The target is a DUF5655 domain-containing protein from Nitrososphaeria.

Target sequence: MSKFGFYPEKSGISFESHLEGLEEQTRALLLNLRTFIKSLGDNVIEEPRPHRIAYAKSLNFRIFVDVQPKDDSLIISIRKGRTDPLITCIVKSPSELEVIKVQISEAYSKIK

Starting binder: QSEKEFERYFFKLIVDEGYKEYLNIFRANGFPVLPREEFKEEFYKFFRKAINRVENREEFREVFLEYLEELVQ

Here is the predicted structure of the unmutated complex.
Amino acid sequence: MSKFGFYPEKSGISFESHLEGLEEQTRALLLNLRTFIKSLGDNVIEEPRPHRIAYAKSLNFRIFVDVQPKDDSLIISIRKGRTDPLITCIVKSPSELEVIKVQISEAYSKIK
Amino acid sequence: QSEKEFERYFFKLIVDEGYKEYLNIFRANGFPVLPREEFKEEFYKFFRKAINRVENREEFREVFLEYLEELVQ
């Protein structure tokens, strides 16, 4: 991806850069999760960062979930507001992912 | 028309401070930075969205700094 937001073109940061080095199952989990999060609404903003992918509602700084892919797992942090405590989960399987999707949907609905 | 003049005035007051903070945070974390003109374009987009969501200049600064800190994570 070219330049976006505050990152220069040569930053090397994109959603695709986060797929590199993942085990096959983890890659599938990440792609599945991405599709789900983007389906929550037209106002979902995907913002790839150096080590994680942030998802915001309507405004770039209103992040309700971020996803940090590792070799064999996804580290998912969920928040319902800028000052609210983070809920952090480690996901390694499709069944764990389905449980987390419920919490992500709730956070998307509640974030202001 | 006077609302746009106020926005331009307020924007001019904070853009240089914003760029200074951006450079400090990005460079401290080893990331490449936008040149000033490109930063101003992105900062203005952020500014327009945030200014109606904050109560004052200090809250705007807090929101922007927190966002910058997250961008290097």
């Amino acid at each position: 991806m070219s330049k976006f937001g505050f990152y220069p073109e040569k930053s090397g940061i994109s959603f695709e850069s986060h797929l590199e080095g993942l085990e096959e199952q983890t890659r599938a989990l990440l792609l599945n999760l991405r599709t789900f999060i983007k389906s929550l609404g037209d106002n979902v903003i995907e913002e790839p960062r150096p080590h994680r992918i942030a998802y915001a509602k309507s405004l770039n700084f209103r992040i309700f979930v971020d996803v940090q892919p590792k070799d064999d797992s996804l580290i998912i942090s969920i928040r319902k507001g800028r000052t609210d405590p983070l809920i952090t989960c480690i996901v390694k399987s499709p069944s764990e992912l389905e449980v987390i999707k419920v919490q992500i949907s709730e956070a998307y609905s509640k974030i202001k | 028309q006077s609302e746009k003049e106020f926005e331009r005035y307020f924007f001019k007051l904070i853009v240089d401070e914003g760029y200074k903070e951006y450079l400090n945070i990005f460079r401290a974390n080893g990331f490449p930075v936008l040149p000033r003109e490109e930063f101003k374009e992105e900062f203005y987009k952020f500014f327009r969205k945030a200014i109606n969501r904050v109560e004052n200049r200090e809250e705007f600064r807090e929101v922007f700094l927190e966002y910058l800190e997250e961008l290097v994570q």

All structures and binding effects described here are computed, and none has been measured.

Q: Binder E69, in helix 3, makes no steady contact with the target. What does E69->K do?

A: The mutant ranks far lower and cannot be placed reliably on the target. The contacts do not explain this, and the starting binder remains the working design.

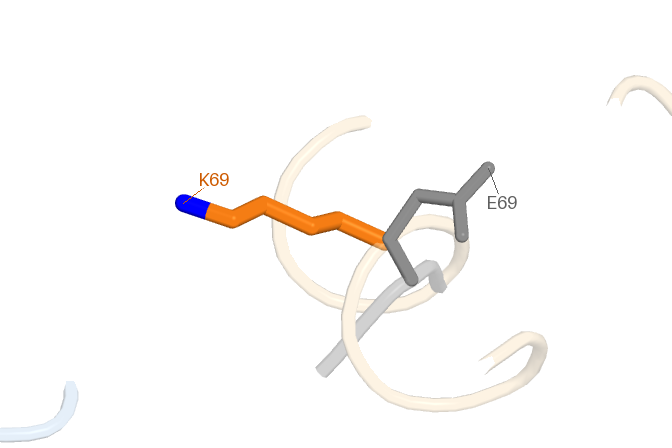
E69->K, with the old side chain gray and the new one orange; target residues, blue in these close-ups, are too distant to appear. Here and below, any dashes link polar atoms that lie close in one sampled model; some don't hold up in repeat predictions, and the text doesn't count them.

Q: Binder loop residue L34 touches target K3, F6 and P8. Y67, in helix 3, touches target F6, N60 and F61 and hydrogen-bonds to target E47. How do L34->K and Y67->H fare together?

A: Predicted binding is much weaker, with no dependable complex. Either change could disturb the nonpolar surface around target F6.

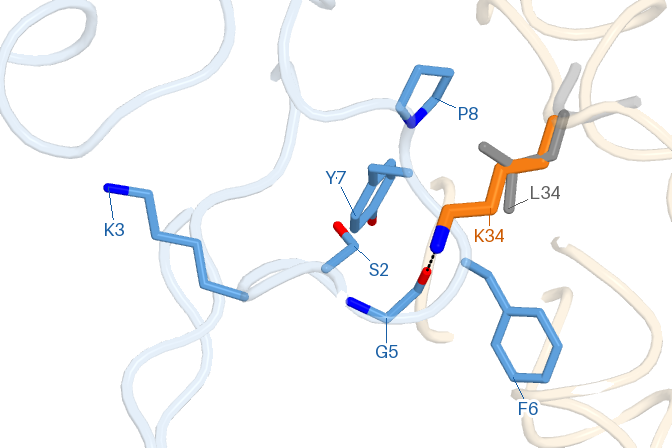
L34->K beside target K3, F6, Y7 and P8.

Q: Binder E66, in helix 3, forms a salt bridge with target R82. What follows from E66->R?

A: The mutant badly underperforms in silico, and its position on the target is uncertain. Two facing arginines probably replace attraction with repulsion.

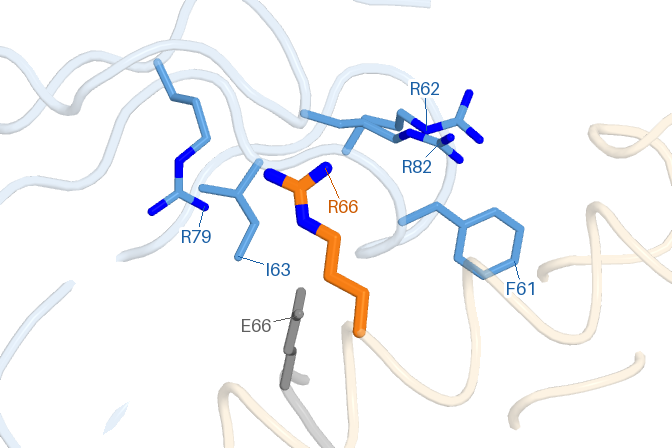
E66->R near target R62, R79 and R82.

Q: Binder V63, in helix 3, rests against target F61. What about V63->D?

A: This change is predicted to weaken binding greatly, leaving no trustworthy arrangement. Covering a carboxylate with an aromatic ring would cost it water without supplying a polar partner.

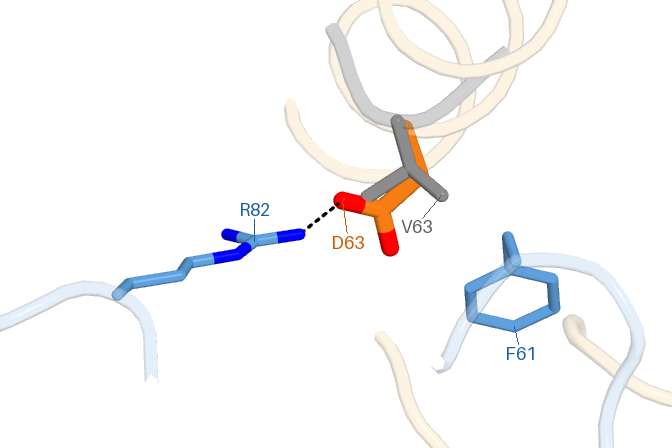
V63->D with target F61 and R82.

Q: In binder helix 3, E70 forms a salt bridge with target R79 and a backbone hydrogen bond to target R49. L71 touches target F6 and Y7, with a backbone hydrogen bond to the latter. What do E70->Q and L71->Q do?

A: The pair ranks lower. Both backbone bonds survive, and Q71 touches target Y7 and R49 and hydrogen-bonds to target E47. Binder R53 and L68 gain contacts with target F61 and F6, respectively. These additions apparently cannot offset losing the salt bridge, the leucine's contact with target F6, or both.

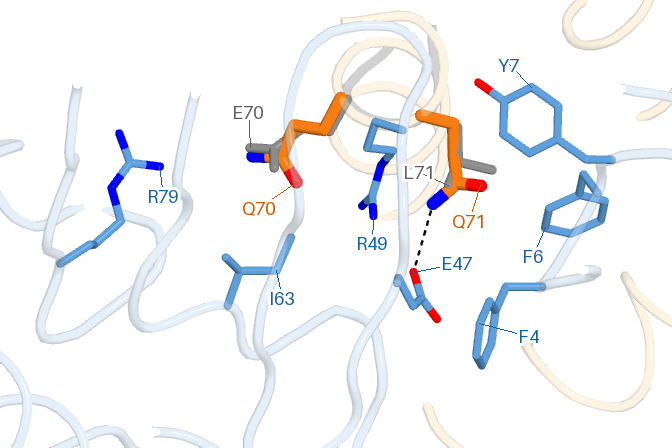
E70->Q and L71->Q among target F6, Y7, E47, R49 and R79.

Q: Binder A50, in helix 2, lies against target F61. How does A50->P fare?

A: The modelled interaction gets much weaker, and no clear binding arrangement emerges. Proline lacks a backbone amide hydrogen and may distort the helix here.

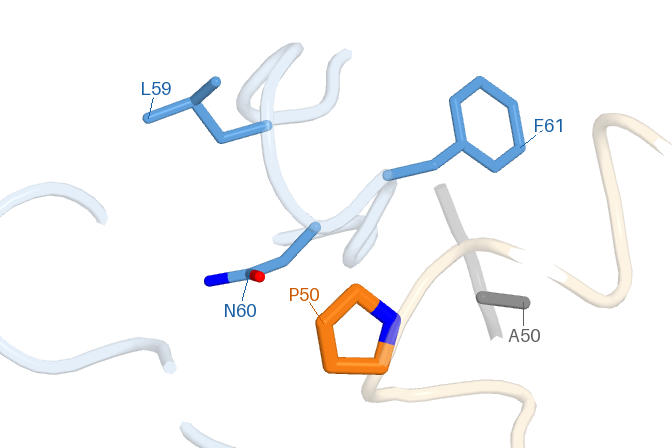
A50->P near target L59, N60 and F61.

Q: Binder E38, in helix 2, makes a salt bridge with target K3. What happens with E38->R?

A: It ranks far below the working design and has no reliable fit. Arginine probably repels the lysine that glutamate attracted.

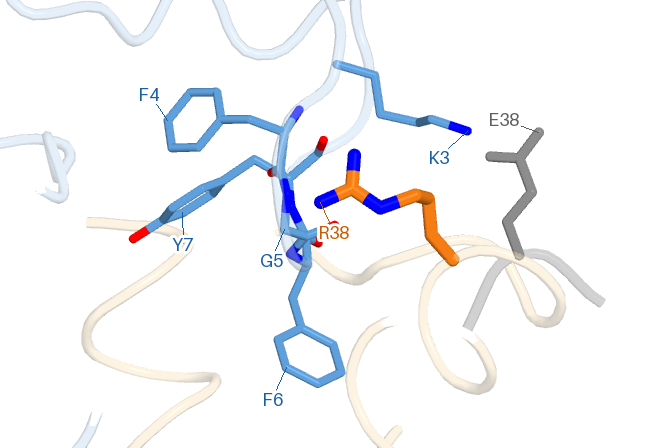
E38->R, overlaid on the earlier design's pose, near target K3 and F6.

Q: Binder F26, in helix 1, contacts target F6 and Y7. What is the effect of F26->E?

A: Predicted binding is far weaker, and the complex is uncertain. A charged side chain is probably a poor substitute within this cluster of aromatic rings.

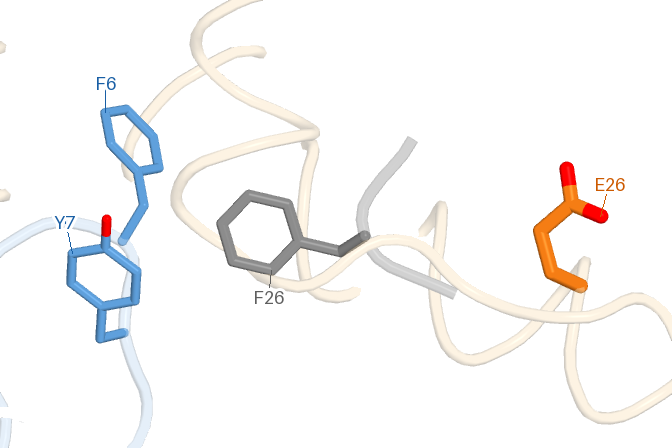
F26->E, overlaid on the earlier design's pose, with target F6 and Y7.

Q: Binder loop residue V33 grazes target P8, while Y67 meets target F6, E47, N60 and F61. What do V33->P and Y67->N bring?

A: The mutant heavily underperforms in silico, with no convincing placement. Asparagine may be too short to reach the tyrosine's partners, though proline could also reshape the loop.

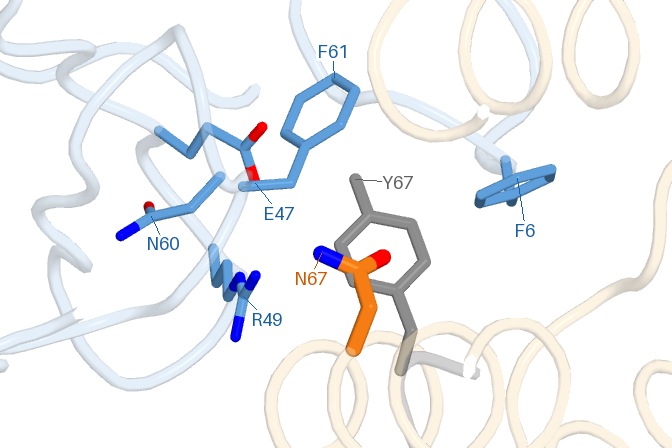
Y67->N among target F6, E47, N60 and F61.

Q: Binder F39, in helix 2, sits against target F6. What does F39->Y do?

A: The change is predicted to weaken binding sharply, and the complex becomes unreliable. Tyrosine adds only a hydroxyl, which may find neither room nor a partner here.

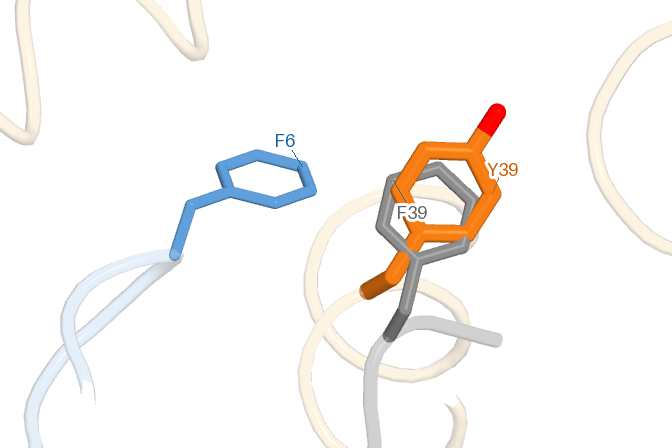
F39->Y, overlaid on the earlier design's pose, beside target F6.

Q: Binder R53, in helix 2, touches target L59 and lies close to target R62. How does R53->V fare?

A: The mutant ranks higher and becomes the working design. V53 touches target L59 and F61. Elsewhere, binder E42 meets target K3, and binder K49 hydrogen-bonds to target N60. Valine probably suits the nonpolar patch while removing repulsion from target R62.

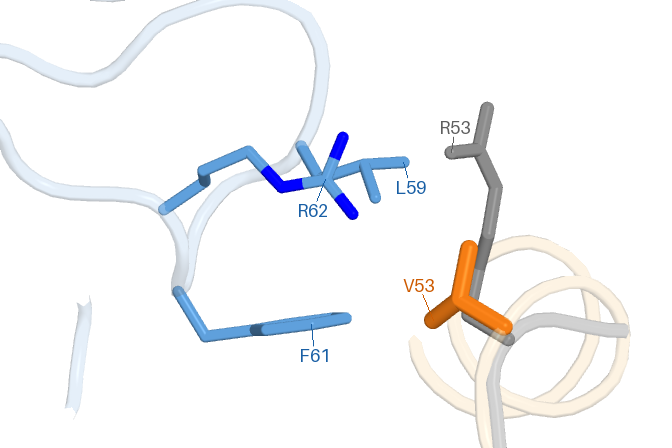
R53->V with target L59, F61 and R62.

Q: Binder E41, in helix 2, only brushes target K3. What comes of E41->F?

A: The modelled interaction gets far weaker, with no dependable pose. So slight a contact hardly explains this, although the lost negative charge may matter.

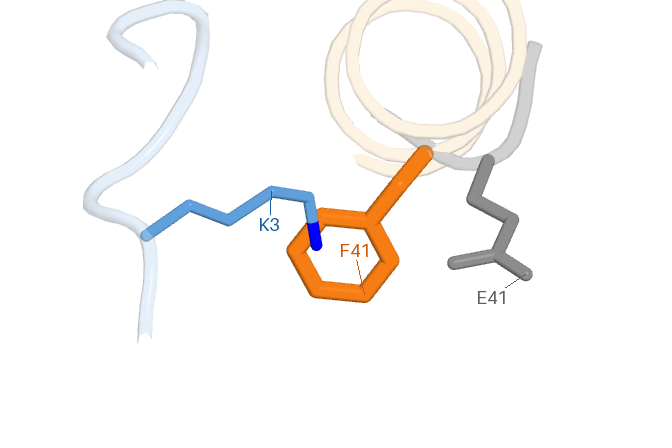
E41->F, overlaid on the earlier design's pose, near target K3.

Q: Binder loop residue F31 touches target P50, and F46 in helix 2 touches target F61. What about F31->L with F46->W?

A: This mutant outperforms the working design in silico, and both changes are carried forward. L31 still meets target P50, while W46 reaches both target F6 and F61. Binder K49 loses its hydrogen bond to target N60, and binder F64 loses contact with target F6. The larger ring may help by spanning two aromatic partners, but neither change is tested alone.

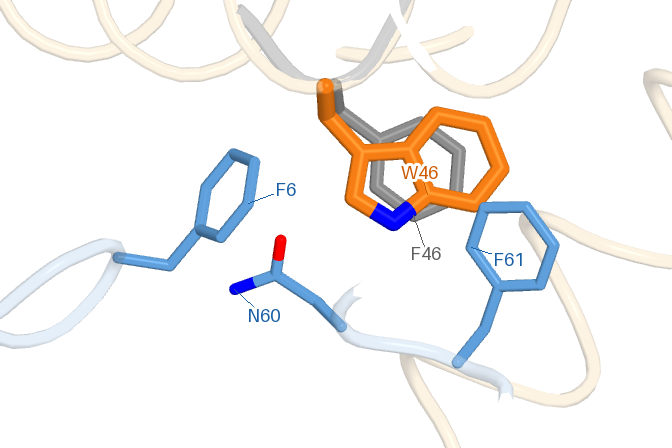
F46->W with target F6, N60 and F61.

Q: Binder E42, in helix 2, now lies against target S2, G5 and F6. What does E42->A do?

A: Predicted binding is stronger, so alanine joins the working design. A42 touches target F4 and F6. Binder K45 also reaches target F4, binder F64 regains target F6, and binder E59 forms a salt bridge with target R82. A small, uncharged side chain may let the target's N-terminal loop settle closer.

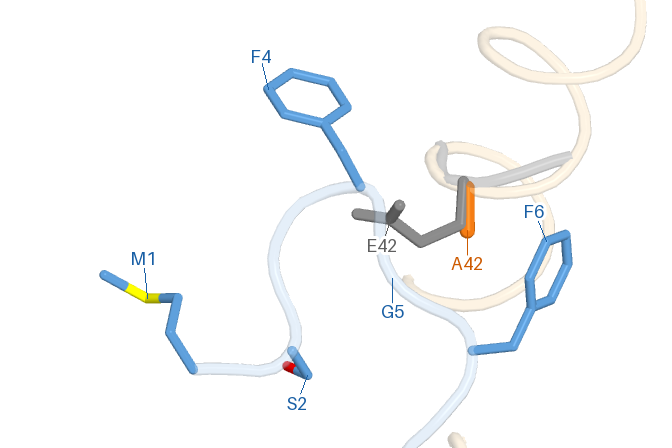
E42->A beside target S2, F4, G5 and F6.

Q: Binder V63 now touches target F61 and R82, and binder E70 forms salt bridges with target R49 and R79. How do V63->D and E70->D fare?

A: They rank far lower, without a credible complex. The shorter acid at 70 may reach the arginines poorly, but V63->D was very costly alone and could account for the result.

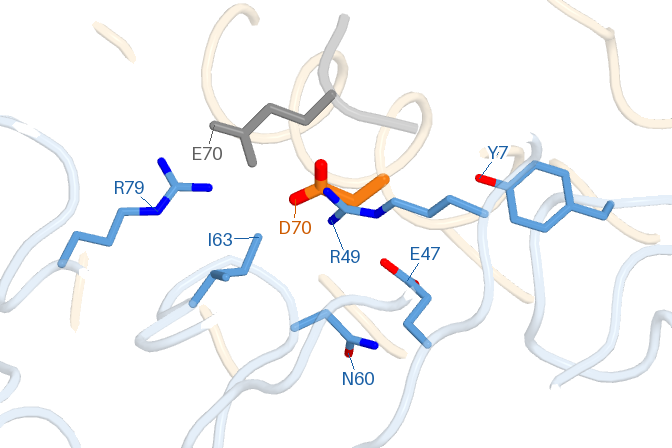
E70->D, overlaid on the earlier design's pose, near target R49 and R79.

Q: Binder F26 contacts target F6 and Y7, while V72 in helix 3 lightly touches target Y7, P50 and H51. What follows from F26->Y and V72->K?

A: Together they are predicted to weaken binding greatly, and placement is uncertain. Position 26 may dislike polar groups, as glutamate suggested, but the new lysine could equally be responsible.

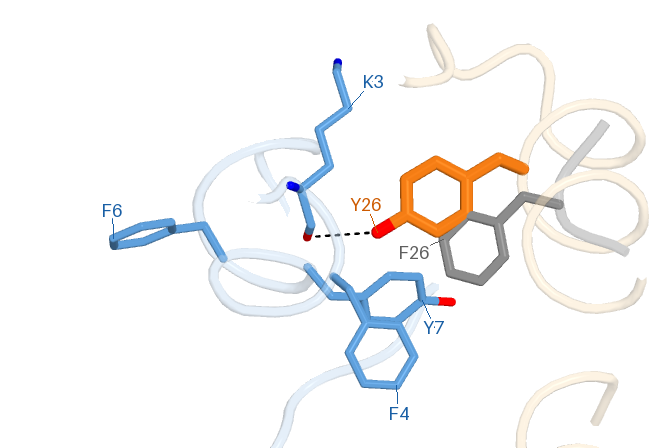
F26->Y near target F4, F6 and Y7.

Q: Binder loop residue P32 touches target P8 and S11, and binder A42 touches target F4 and F6. What do P32->E and A42->F do?

A: The modelled interaction gets much weaker. E32 keeps target P8 and forms a salt bridge with target K10, while F42 meets target S2, G5 and F6. Binder E70 gains a backbone hydrogen bond to target R49, but the binder's K45 contact and E59 salt bridge disappear. Bulk at 42 may displace target F4, or losing proline may loosen the binder loop.

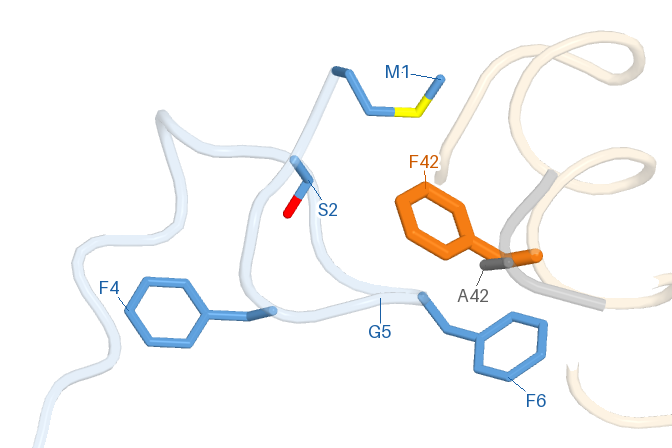
A42->F beside target S2, F4, G5 and F6.

Q: Binder L34 now rests on target F6 and P8. What does L34->K do alone?

A: It underperforms in silico by a wide margin. K34 touches target F6, Y7 and P8. Binder Y67 gains a hydrogen bond to target N60 but stops nestling against target E47. Binder E70 gains contacts with target R49 and I63, and binder K45 loses target F4. Lysine's charge probably suits this nonpolar spot poorly, despite the added contacts.

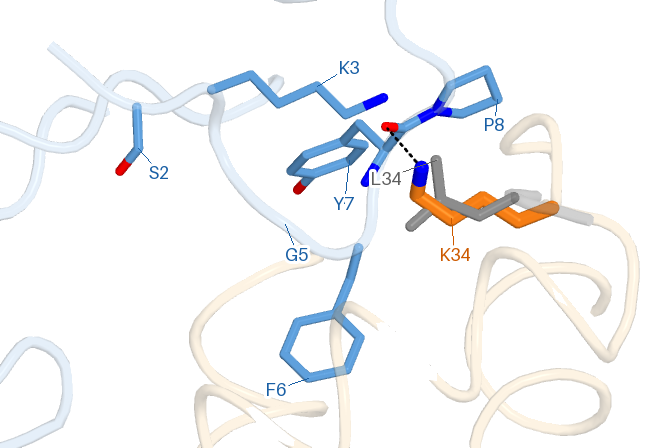
L34->K with target F6, Y7 and P8.

Q: Binder V63 sits against target F61 and R82. How does V63->D alone fare in the current working design?

A: It ranks far lower, again without a reliable complex. The nearby target R82 apparently cannot compensate for placing an acid against target F61.

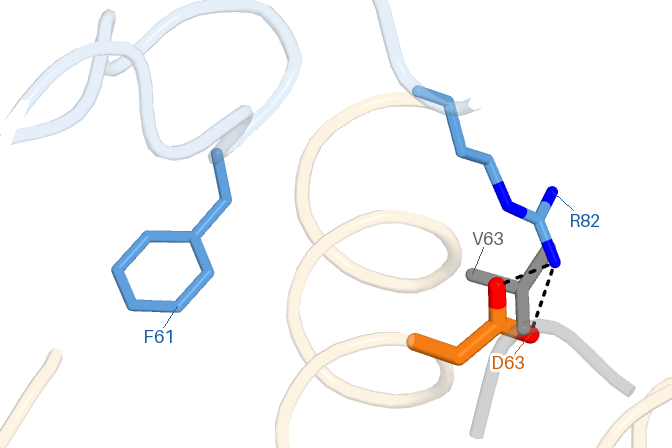
V63->D next to target F61 and R82.

The best design carries F31->L, E42->A, F46->W and R53->V. It ranks far higher than the start, and its interface is predicted with confidence.

Final binder: QSEKEFERYFFKLIVDEGYKEYLNIFRANGLPVLPREEFKEAFYKWFRKAINVVENREEFREVFLEYLEELVQ

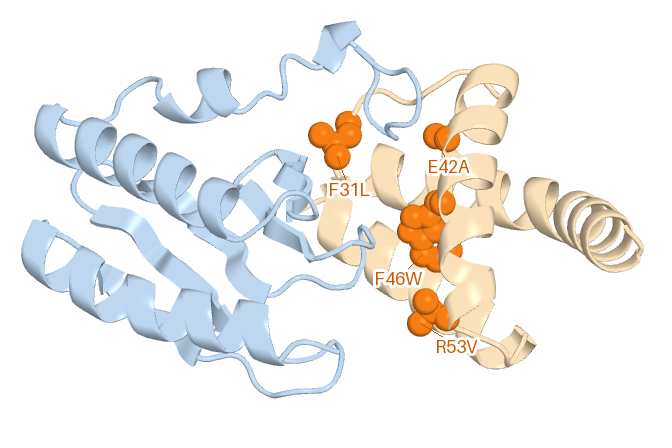
The final complex, with the target pale blue, the binder pale orange and the changed side chains as orange spheres.

The predictions favor a largely nonpolar surface around target F6 and F61. Binder Y22, F26, L34, F39, W46, F64, Y67 and L71 surround target F6, while binder W46, A50, V63 and Y67 cover target F61. Small nonpolar side chains are preferred at binder 42, beside target F4, and at binder 53, beside target L59 and near target R62.

Around this core, the modelled interface pairs acids with target arginines: binder E59 and E66 with target R82, and binder E70 with target R49 and R79. Hydrogen bonds link binder Y22, L71 and Q73 to the target backbone, and binder Y67 to target E47.

The predictions argue against charge at binder 26, 34 and 63, a hydroxyl at 39, proline at 50, and reversing the charge at 38 or 66. They also favor keeping binder E41 and E69, even though these make little or no contact with the target.